# Side-chain changes in a minibinder for bleomycin resistance protein

A glutamate projects from a helix of bleomycin resistance protein into the site studied here, among small nonpolar residues, glycines and other charged side chains. A 75-residue minibinder covers this surface, mainly with its third and fourth helices. All structures and changes in binding described here are predictions rather than measurements.

Target sequence: MIHAAEDPALVPELLVTDTAKSIEFWCGLCGFRINYQRAHEGFAYISRGTAHVMLDQRGVGRDWITAPLERPFGRGINLQVTVPNLEPIIVSLREAGYPLFMAPETKWYRVSDVEEAGVQQFLVADPDGYLVRFQAPIDRRPFTGDVHAT

Starting binder sequence: SEEEAAIFKKFYSRMTDEQKAEFKEALKEGDLGQMIFLLNQAAKDDRGKNSILVRALISDERGKELLDIMREILR

Predicted complex (target, then binder):
Amino acid sequence: MIHAAEDPALVPELLVTDTAKSIEFWCGLCGFRINYQRAHEGFAYISRGTAHVMLDQRGVGRDWITAPLERPFGRGINLQVTVPNLEPIIVSLREAGYPLFMAPETKWYRVSDVEEAGVQQFLVADPDGYLVRFQAPIDRRPFTGDVHAT
Amino acid sequence: SEEEAAIFKKFYSRMTDEQKAEFKEALKEGDLGQMIFLLNQAAKDDRGKNSILVRALISDERGKELLDIMREILR
Repeated sequence: MIHAAEDPALVPELLVTDTAKSIEFWCGLCGFRINYQRAHEGFAYISRGTAHVMLDQRGVGRDWITAPLERPFGRGINLQVTVPNLEPIIVSLREAGYPLFMAPETKWYRVSDVEEAGVQQFLVADPDGYLVRFQAPIDRRPFTGDVHAT
Repeated sequence: SEEEAAIFKKFYSRMTDEQKAEFKEALKEGDLGQMIFLLNQAAKDDRGKNSILVRALISDERGKELLDIMREILR
């Protein structure tokens, strides 16, 4: 079996105030792995499944900043991270006393004329305010909404 | 350092047998992310002490020293 080692085409890079605190959240609480780091630069490349994120400590290297950074960082963006199961992350956050931004909810989305897809999701802010939406698929069901009769 | 070693011993003693086995495998493989995950679970609300360990583990020189200390403790 040939294994292709490929990075995703899009990898968000988050400027963070303290890379160690970010690693505690992303890896320690949310189960991300550290693929590699450049410790002297305050840089870490992390992943969970196919979700890849770069953490870069502001003020250590070149900062591409469009306006002065104030918490919460990343205003207007949420990073959706699909996982097979929310429970391990929710338990980890709860045991650490780490608050959620939005409690778990179930949403059903129309994916065709005859089917809806269900997901469970919650939102949590990282230490700098970057919003993460952890989403897990649950099931599919028949769509029974409005259809035109002929 | 002695403080870091003491914190590690405390957290490791809180791990289940399964978690200890996972930690030893992560240490053998150099899987820092898994080590940090297991330490964080064992830390509970000891966030300040956990931060001391995580900051040491991810540094260049202190990280290598701490890994060697952990290997010796778990020998």

That glutamate, target E24, meets S51 and V54 of binder helix 4, while F37 and N40 of binder helix 3 lie over target G28, L29 and G31. Each design is built from and compared with the current lead, initially the starting binder.

## I58V

The change I58V in helix 4 is predicted to improve binding, and this design becomes the current lead. Valine is one carbon smaller than isoleucine but rests against the same target residues, A20 and I23, so the contacts do not explain the gain.

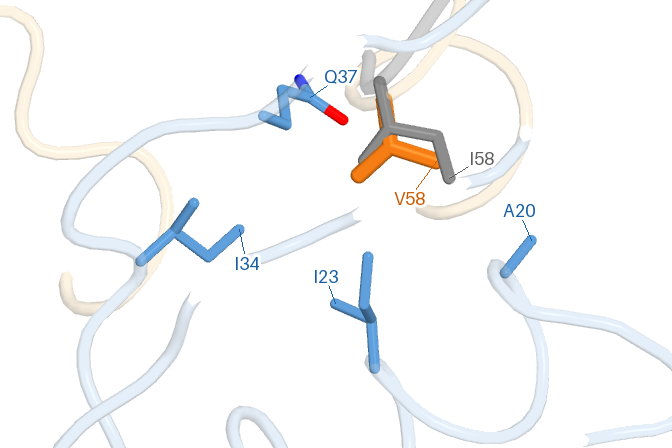
I58V is shown with the old side chain in gray, the new one in orange and target A20, I23, I34 and Q37 in blue. Only one of the repeated predictions is pictured each time, with dashes for its possible hydrogen bonds; the discussion ignores those that don't recur across predictions.

## N50F

With N50F, also in helix 4, the design ranks better, and the change is kept. Asparagine hydrogen-bonds to target E24, whereas phenylalanine packs against it. Glutamate has a nonpolar stem beneath its charge, and covering it may be worth more than a hydrogen bond that competes with water.

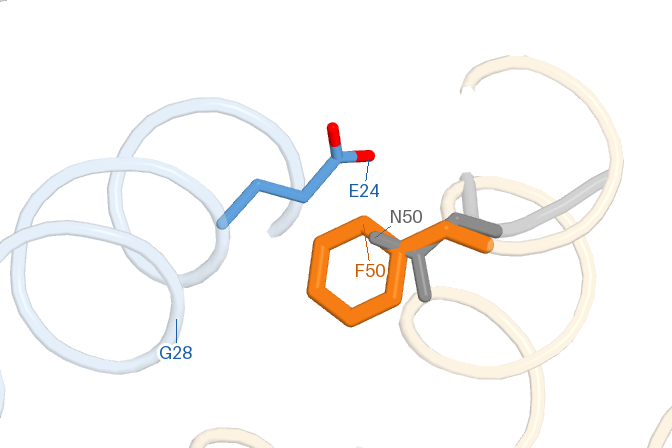
N50F is shown with target E24 and G28.

## V54Y

V54Y is expected to reduce affinity greatly and is discarded. The helix 4 valine sits against target E24, and the tyrosine design cannot be placed reliably on the target. The much larger ring probably lacks room between the two helices.

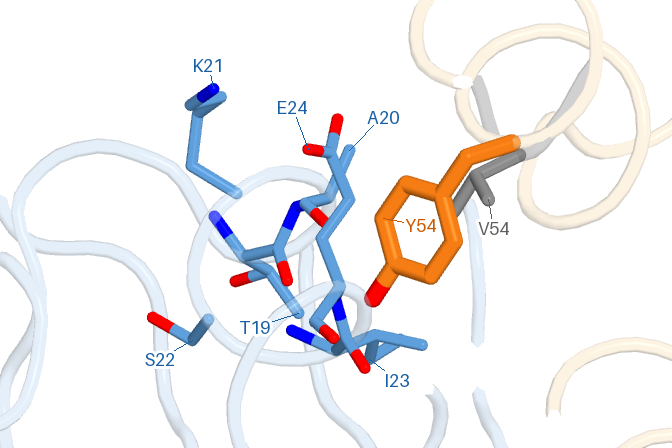
V54Y is overlaid on the earlier design's pose, beside target T19 through E24.

## F37Y and D45K

Together, F37Y and D45K are expected to enhance affinity, and both enter the current lead. In helix 3, tyrosine covers target G31 as phenylalanine does. In the following loop, lysine hydrogen-bonds to the backbone of target E95, where aspartate has no lasting contact. Binder N40 also regains its starting contact with target L29. A longer, positive side chain plausibly suits the acidic E95 region, but neither change is tested alone.

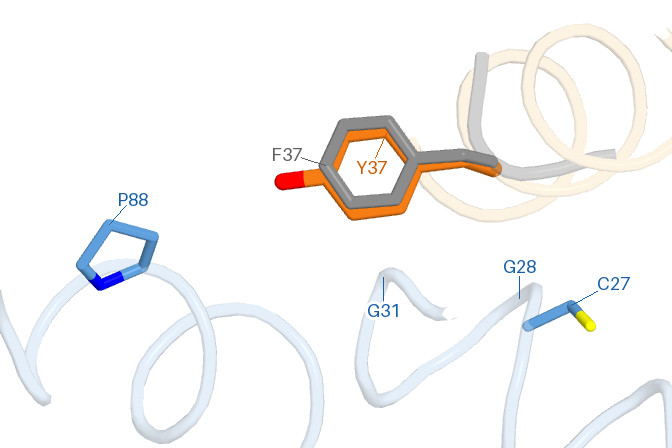
F37Y is shown with target C27, G28, G31 and P88.

## R47L and R55Y

The design carrying R47L and R55Y ranks far worse, so both helix 4 arginines stay. In the current lead, R47 rests on target A96, while R55 forms a salt bridge with target D18 and contacts target A20. The new design has no dependable binding arrangement. Loss of the salt bridge is a plausible cause, although either change could be responsible.

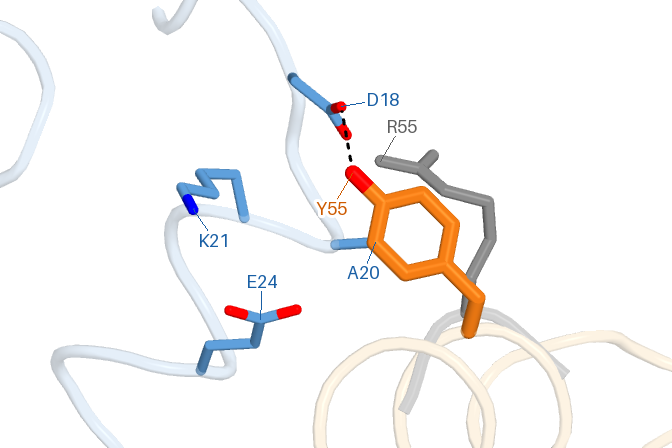
R55Y appears beside target D18, A20, K21 and E24.

## Q34V

Q34V in helix 3 leaves predicted binding about the same and is not adopted. Glutamine only grazes target R33, and valine holds no persistent contact, so little seems to be lost. Elsewhere, binder D60 settles against target H40.

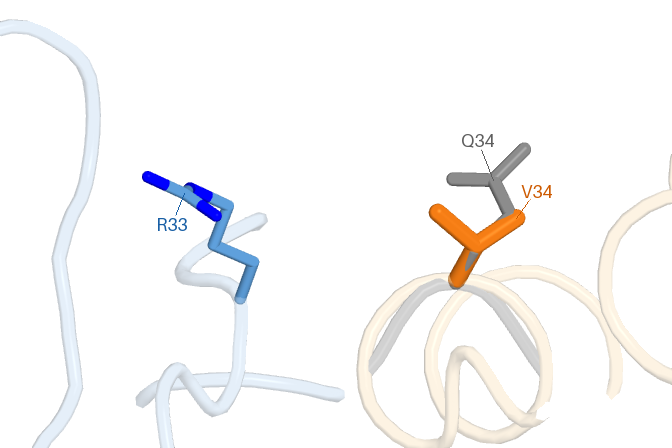
Q34V is shown with target R33.

## D31W and D60N

Combining D31W with D60N is predicted to impair binding severely, and neither is kept. Binder D31, in a loop, forms a salt bridge with target R33, while D60 in helix 5 only brushes target A39 and H40. The new complex is too uncertain to assign contacts. Trading a charge pair for a bulky tryptophan seems the likelier cause, but this design cannot separate the two changes.

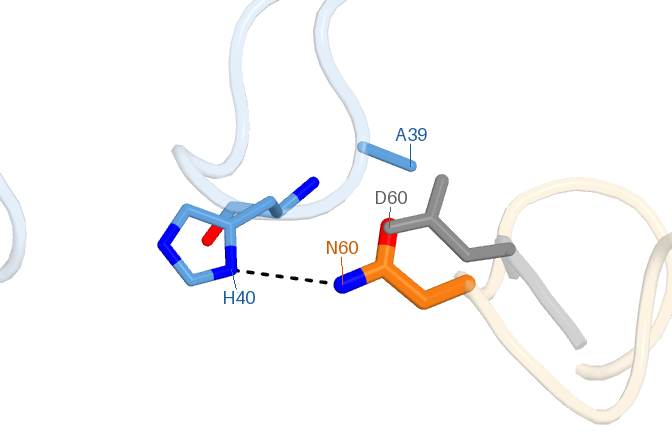
D60N is shown with target A39 and H40.

## D60A

D60A ranks level with the current lead and is not retained. Alanine fits against target A39 and H40, which aspartate scarcely reaches. The acid at position 60 thus appears dispensable, pointing further toward D31W as the source of the preceding loss.

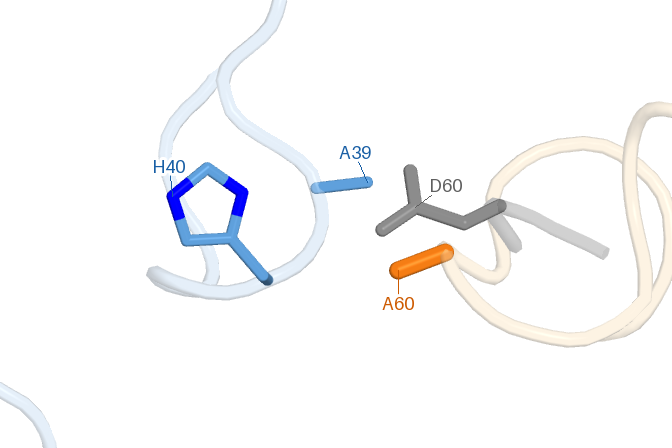
D60A appears beside target A39 and H40.

## I36P

Little change in affinity is expected from I36P in helix 3, and isoleucine stays. Proline keeps the contact with target C27 and adds target I23 and I34. Nearby, binder L32 meets target Q37, and binder G33 and Q34 hydrogen-bond to the target backbone at I34 and G31, respectively. However, binder K44 and K45 lose their polar links to target E95, and binder S51 loses its hydrogen bond to target K21. These gains and losses may cancel.

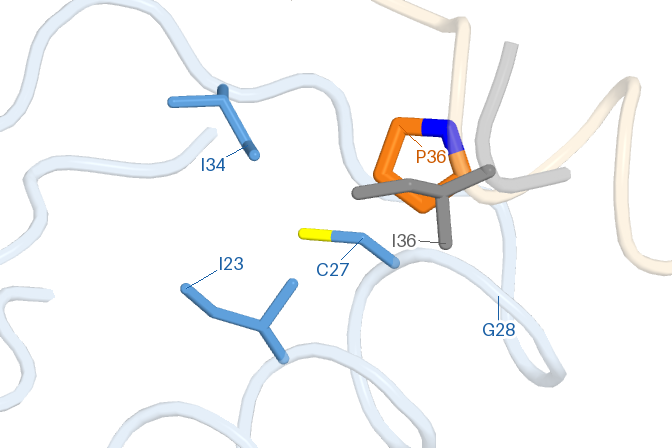
I36P is shown with target I23, C27, G28 and I34.

## V58I

The reversion V58I ranks about the same, so valine remains. Isoleucine keeps the packing against target A20 and I23 and adds a backbone hydrogen bond to target Q37. Valine's earlier advantage does not recur, suggesting that it depends on the surrounding sequence.

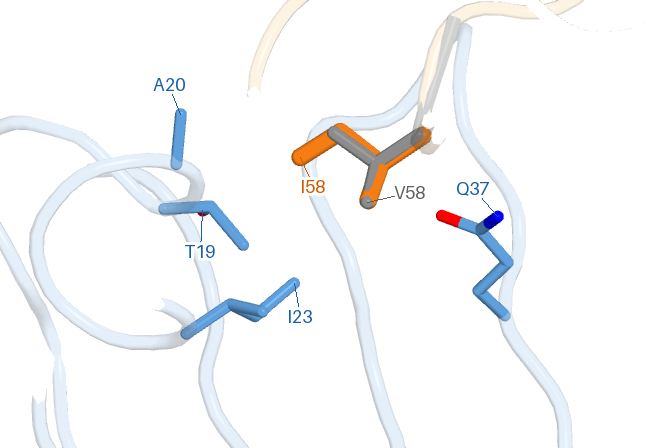
V58I is shown with target T19, A20, I23 and Q37.

## F50L

Predicted binding is essentially unchanged by F50L, which is not carried forward. Leucine lies against target E24 as phenylalanine does, and binder R47 gains a salt bridge to that glutamate. An aromatic ring appears unnecessary here.

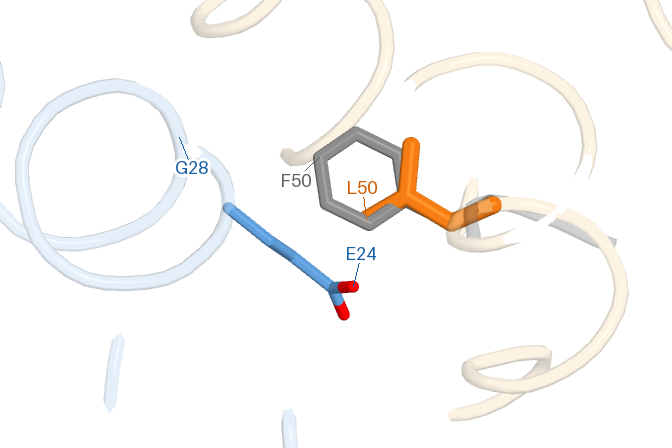
F50L appears beside target E24 and G28.

## G33A

G33A in helix 3 is expected to leave affinity much as it is, and glycine stays. Glycine skims target F32, R33 and I34, whereas alanine makes firmer contact with the latter two. Binder I36 loses its contact with target C27, possibly offsetting that gain.

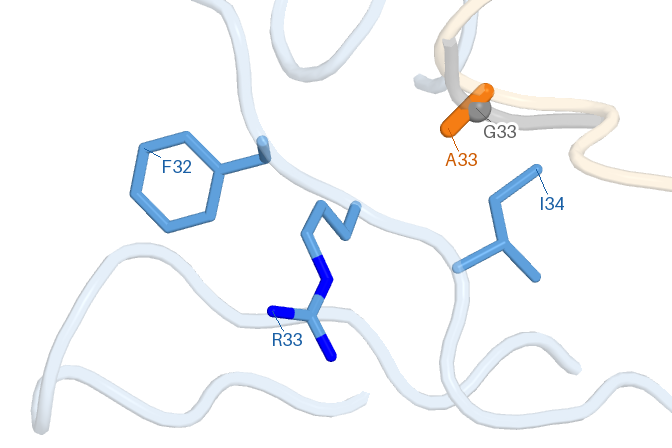
G33A is shown with target F32, R33 and I34.

## F50S

F50S is predicted to impair binding and is discarded. Serine replaces packing against target E24 with a hydrogen bond. Binder Q41 gains hydrogen bonds to target G28 and S92, and binder K45 meets target A96, but binder I36 and N40 lose contacts with target C27, G28 and L29. Both serine and asparagine rank below phenylalanine while leucine matches it, suggesting that position 50 favors nonpolar bulk.

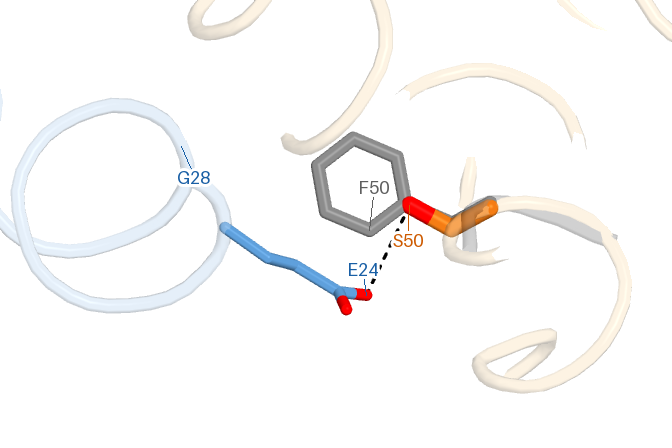
F50S is shown with target E24 and G28.

## E4H

The E4H design ranks alongside the current lead and does not replace it. Neither glutamate nor histidine at this helix 1 position engages the target consistently, which fits the neutral result.

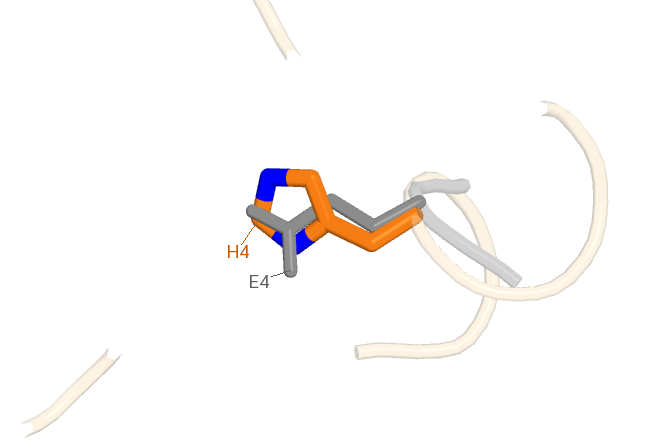
E4H is shown with no target residue close enough to draw.

## K44G and S59N

Paired, K44G and S59N have little predicted effect on binding and are not kept. Both lie in binder loops. Glycine gives up lysine's packing and salt bridge with target E95, while either residue at position 59 only grazes target A39. Binder N40 also loses contact with target L29. The salt bridge may contribute little, though the contacts do not show why these losses are tolerated.

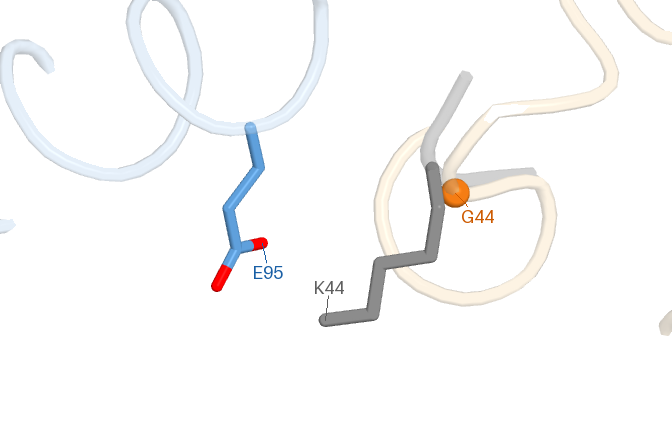
K44G is shown with target E95.

## Q34E

Expected affinity holds steady with Q34E, and glutamine remains. Despite its complementary charge, glutamate forms no stable pair with target R33, which glutamine only brushes. As with valine, the result suggests a peripheral position.

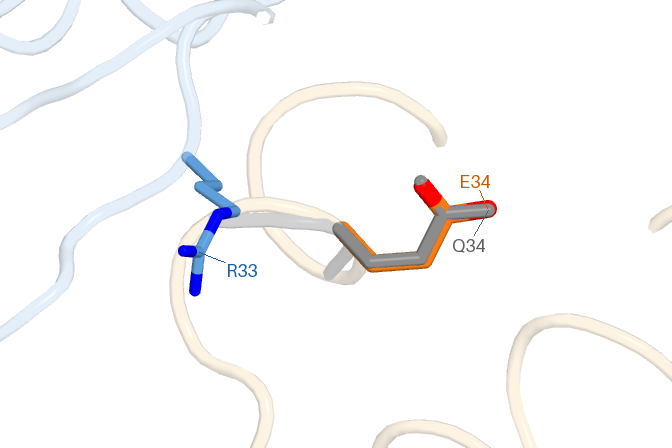
Q34E appears beside target R33.

## D31E and Y37L

With D31E and Y37L, the design ranks about the same, and the current lead stands. Glutamate preserves the salt bridge to target R33. Leucine makes only glancing contact with target C27, G28 and G31, where tyrosine rests on G31, and binder N40 loses contact with target L29. Both changes appear tolerated, although opposing effects cannot be excluded.

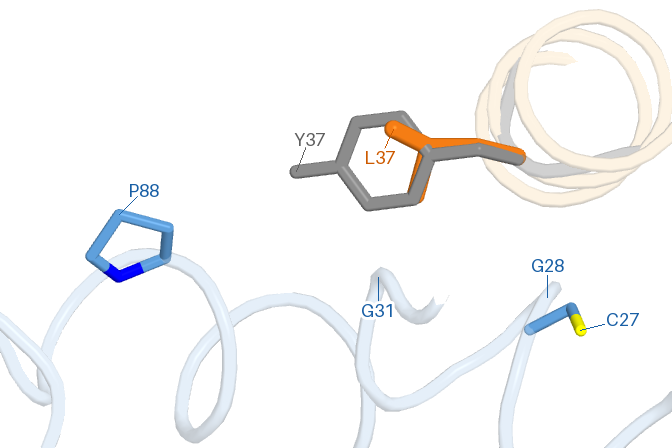
Y37L is shown with target C27, G28, G31 and P88.

## The final design

The best design overall carries F37Y, D45K, N50F and I58V. It ranks far better than the starting binder, and its interface is predicted with confidence.

Final binder sequence: SEEEAAIFKKFYSRMTDEQKAEFKEALKEGDLGQMIYLLNQAAKKDRGKFSILVRALVSDERGKELLDIMREILR

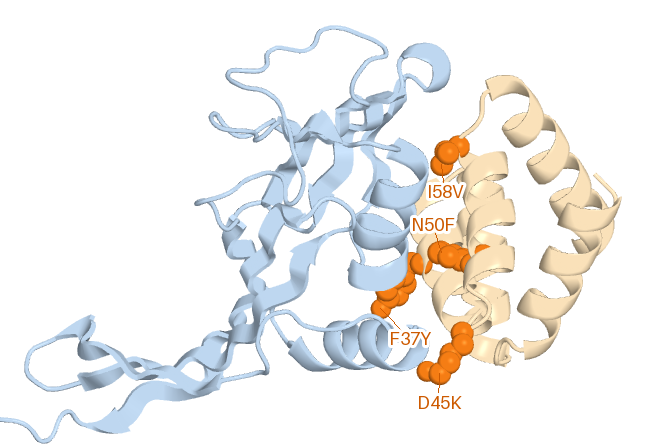
The final complex shows the target in pale blue, the binder in pale orange and side chains that differ from the start as orange spheres.

## What the target favors

The predictions favor a helix 4 that covers target E24 with a sizeable nonpolar residue at position 50, phenylalanine or leucine, beside a compact valine at 54. Valine at 58 does at least as well as isoleucine against target A20 and I23. Binder I36, Y37 and N40 cover the target from C27 to G31, and Y37 with K45 is favored as a pair.

Two charge pairs appear worth preserving, although the evidence comes from combined changes: an acid at binder position 31 facing target R33, and binder R55 facing target D18. Binder positions 4, 34 and 60 look permissive, and extra contacts at 33 or 36 bring no net predicted gain. The predictions argue against small polar residues at 50, tyrosine at 54, and the combinations R47L with R55Y and D31W with D60N.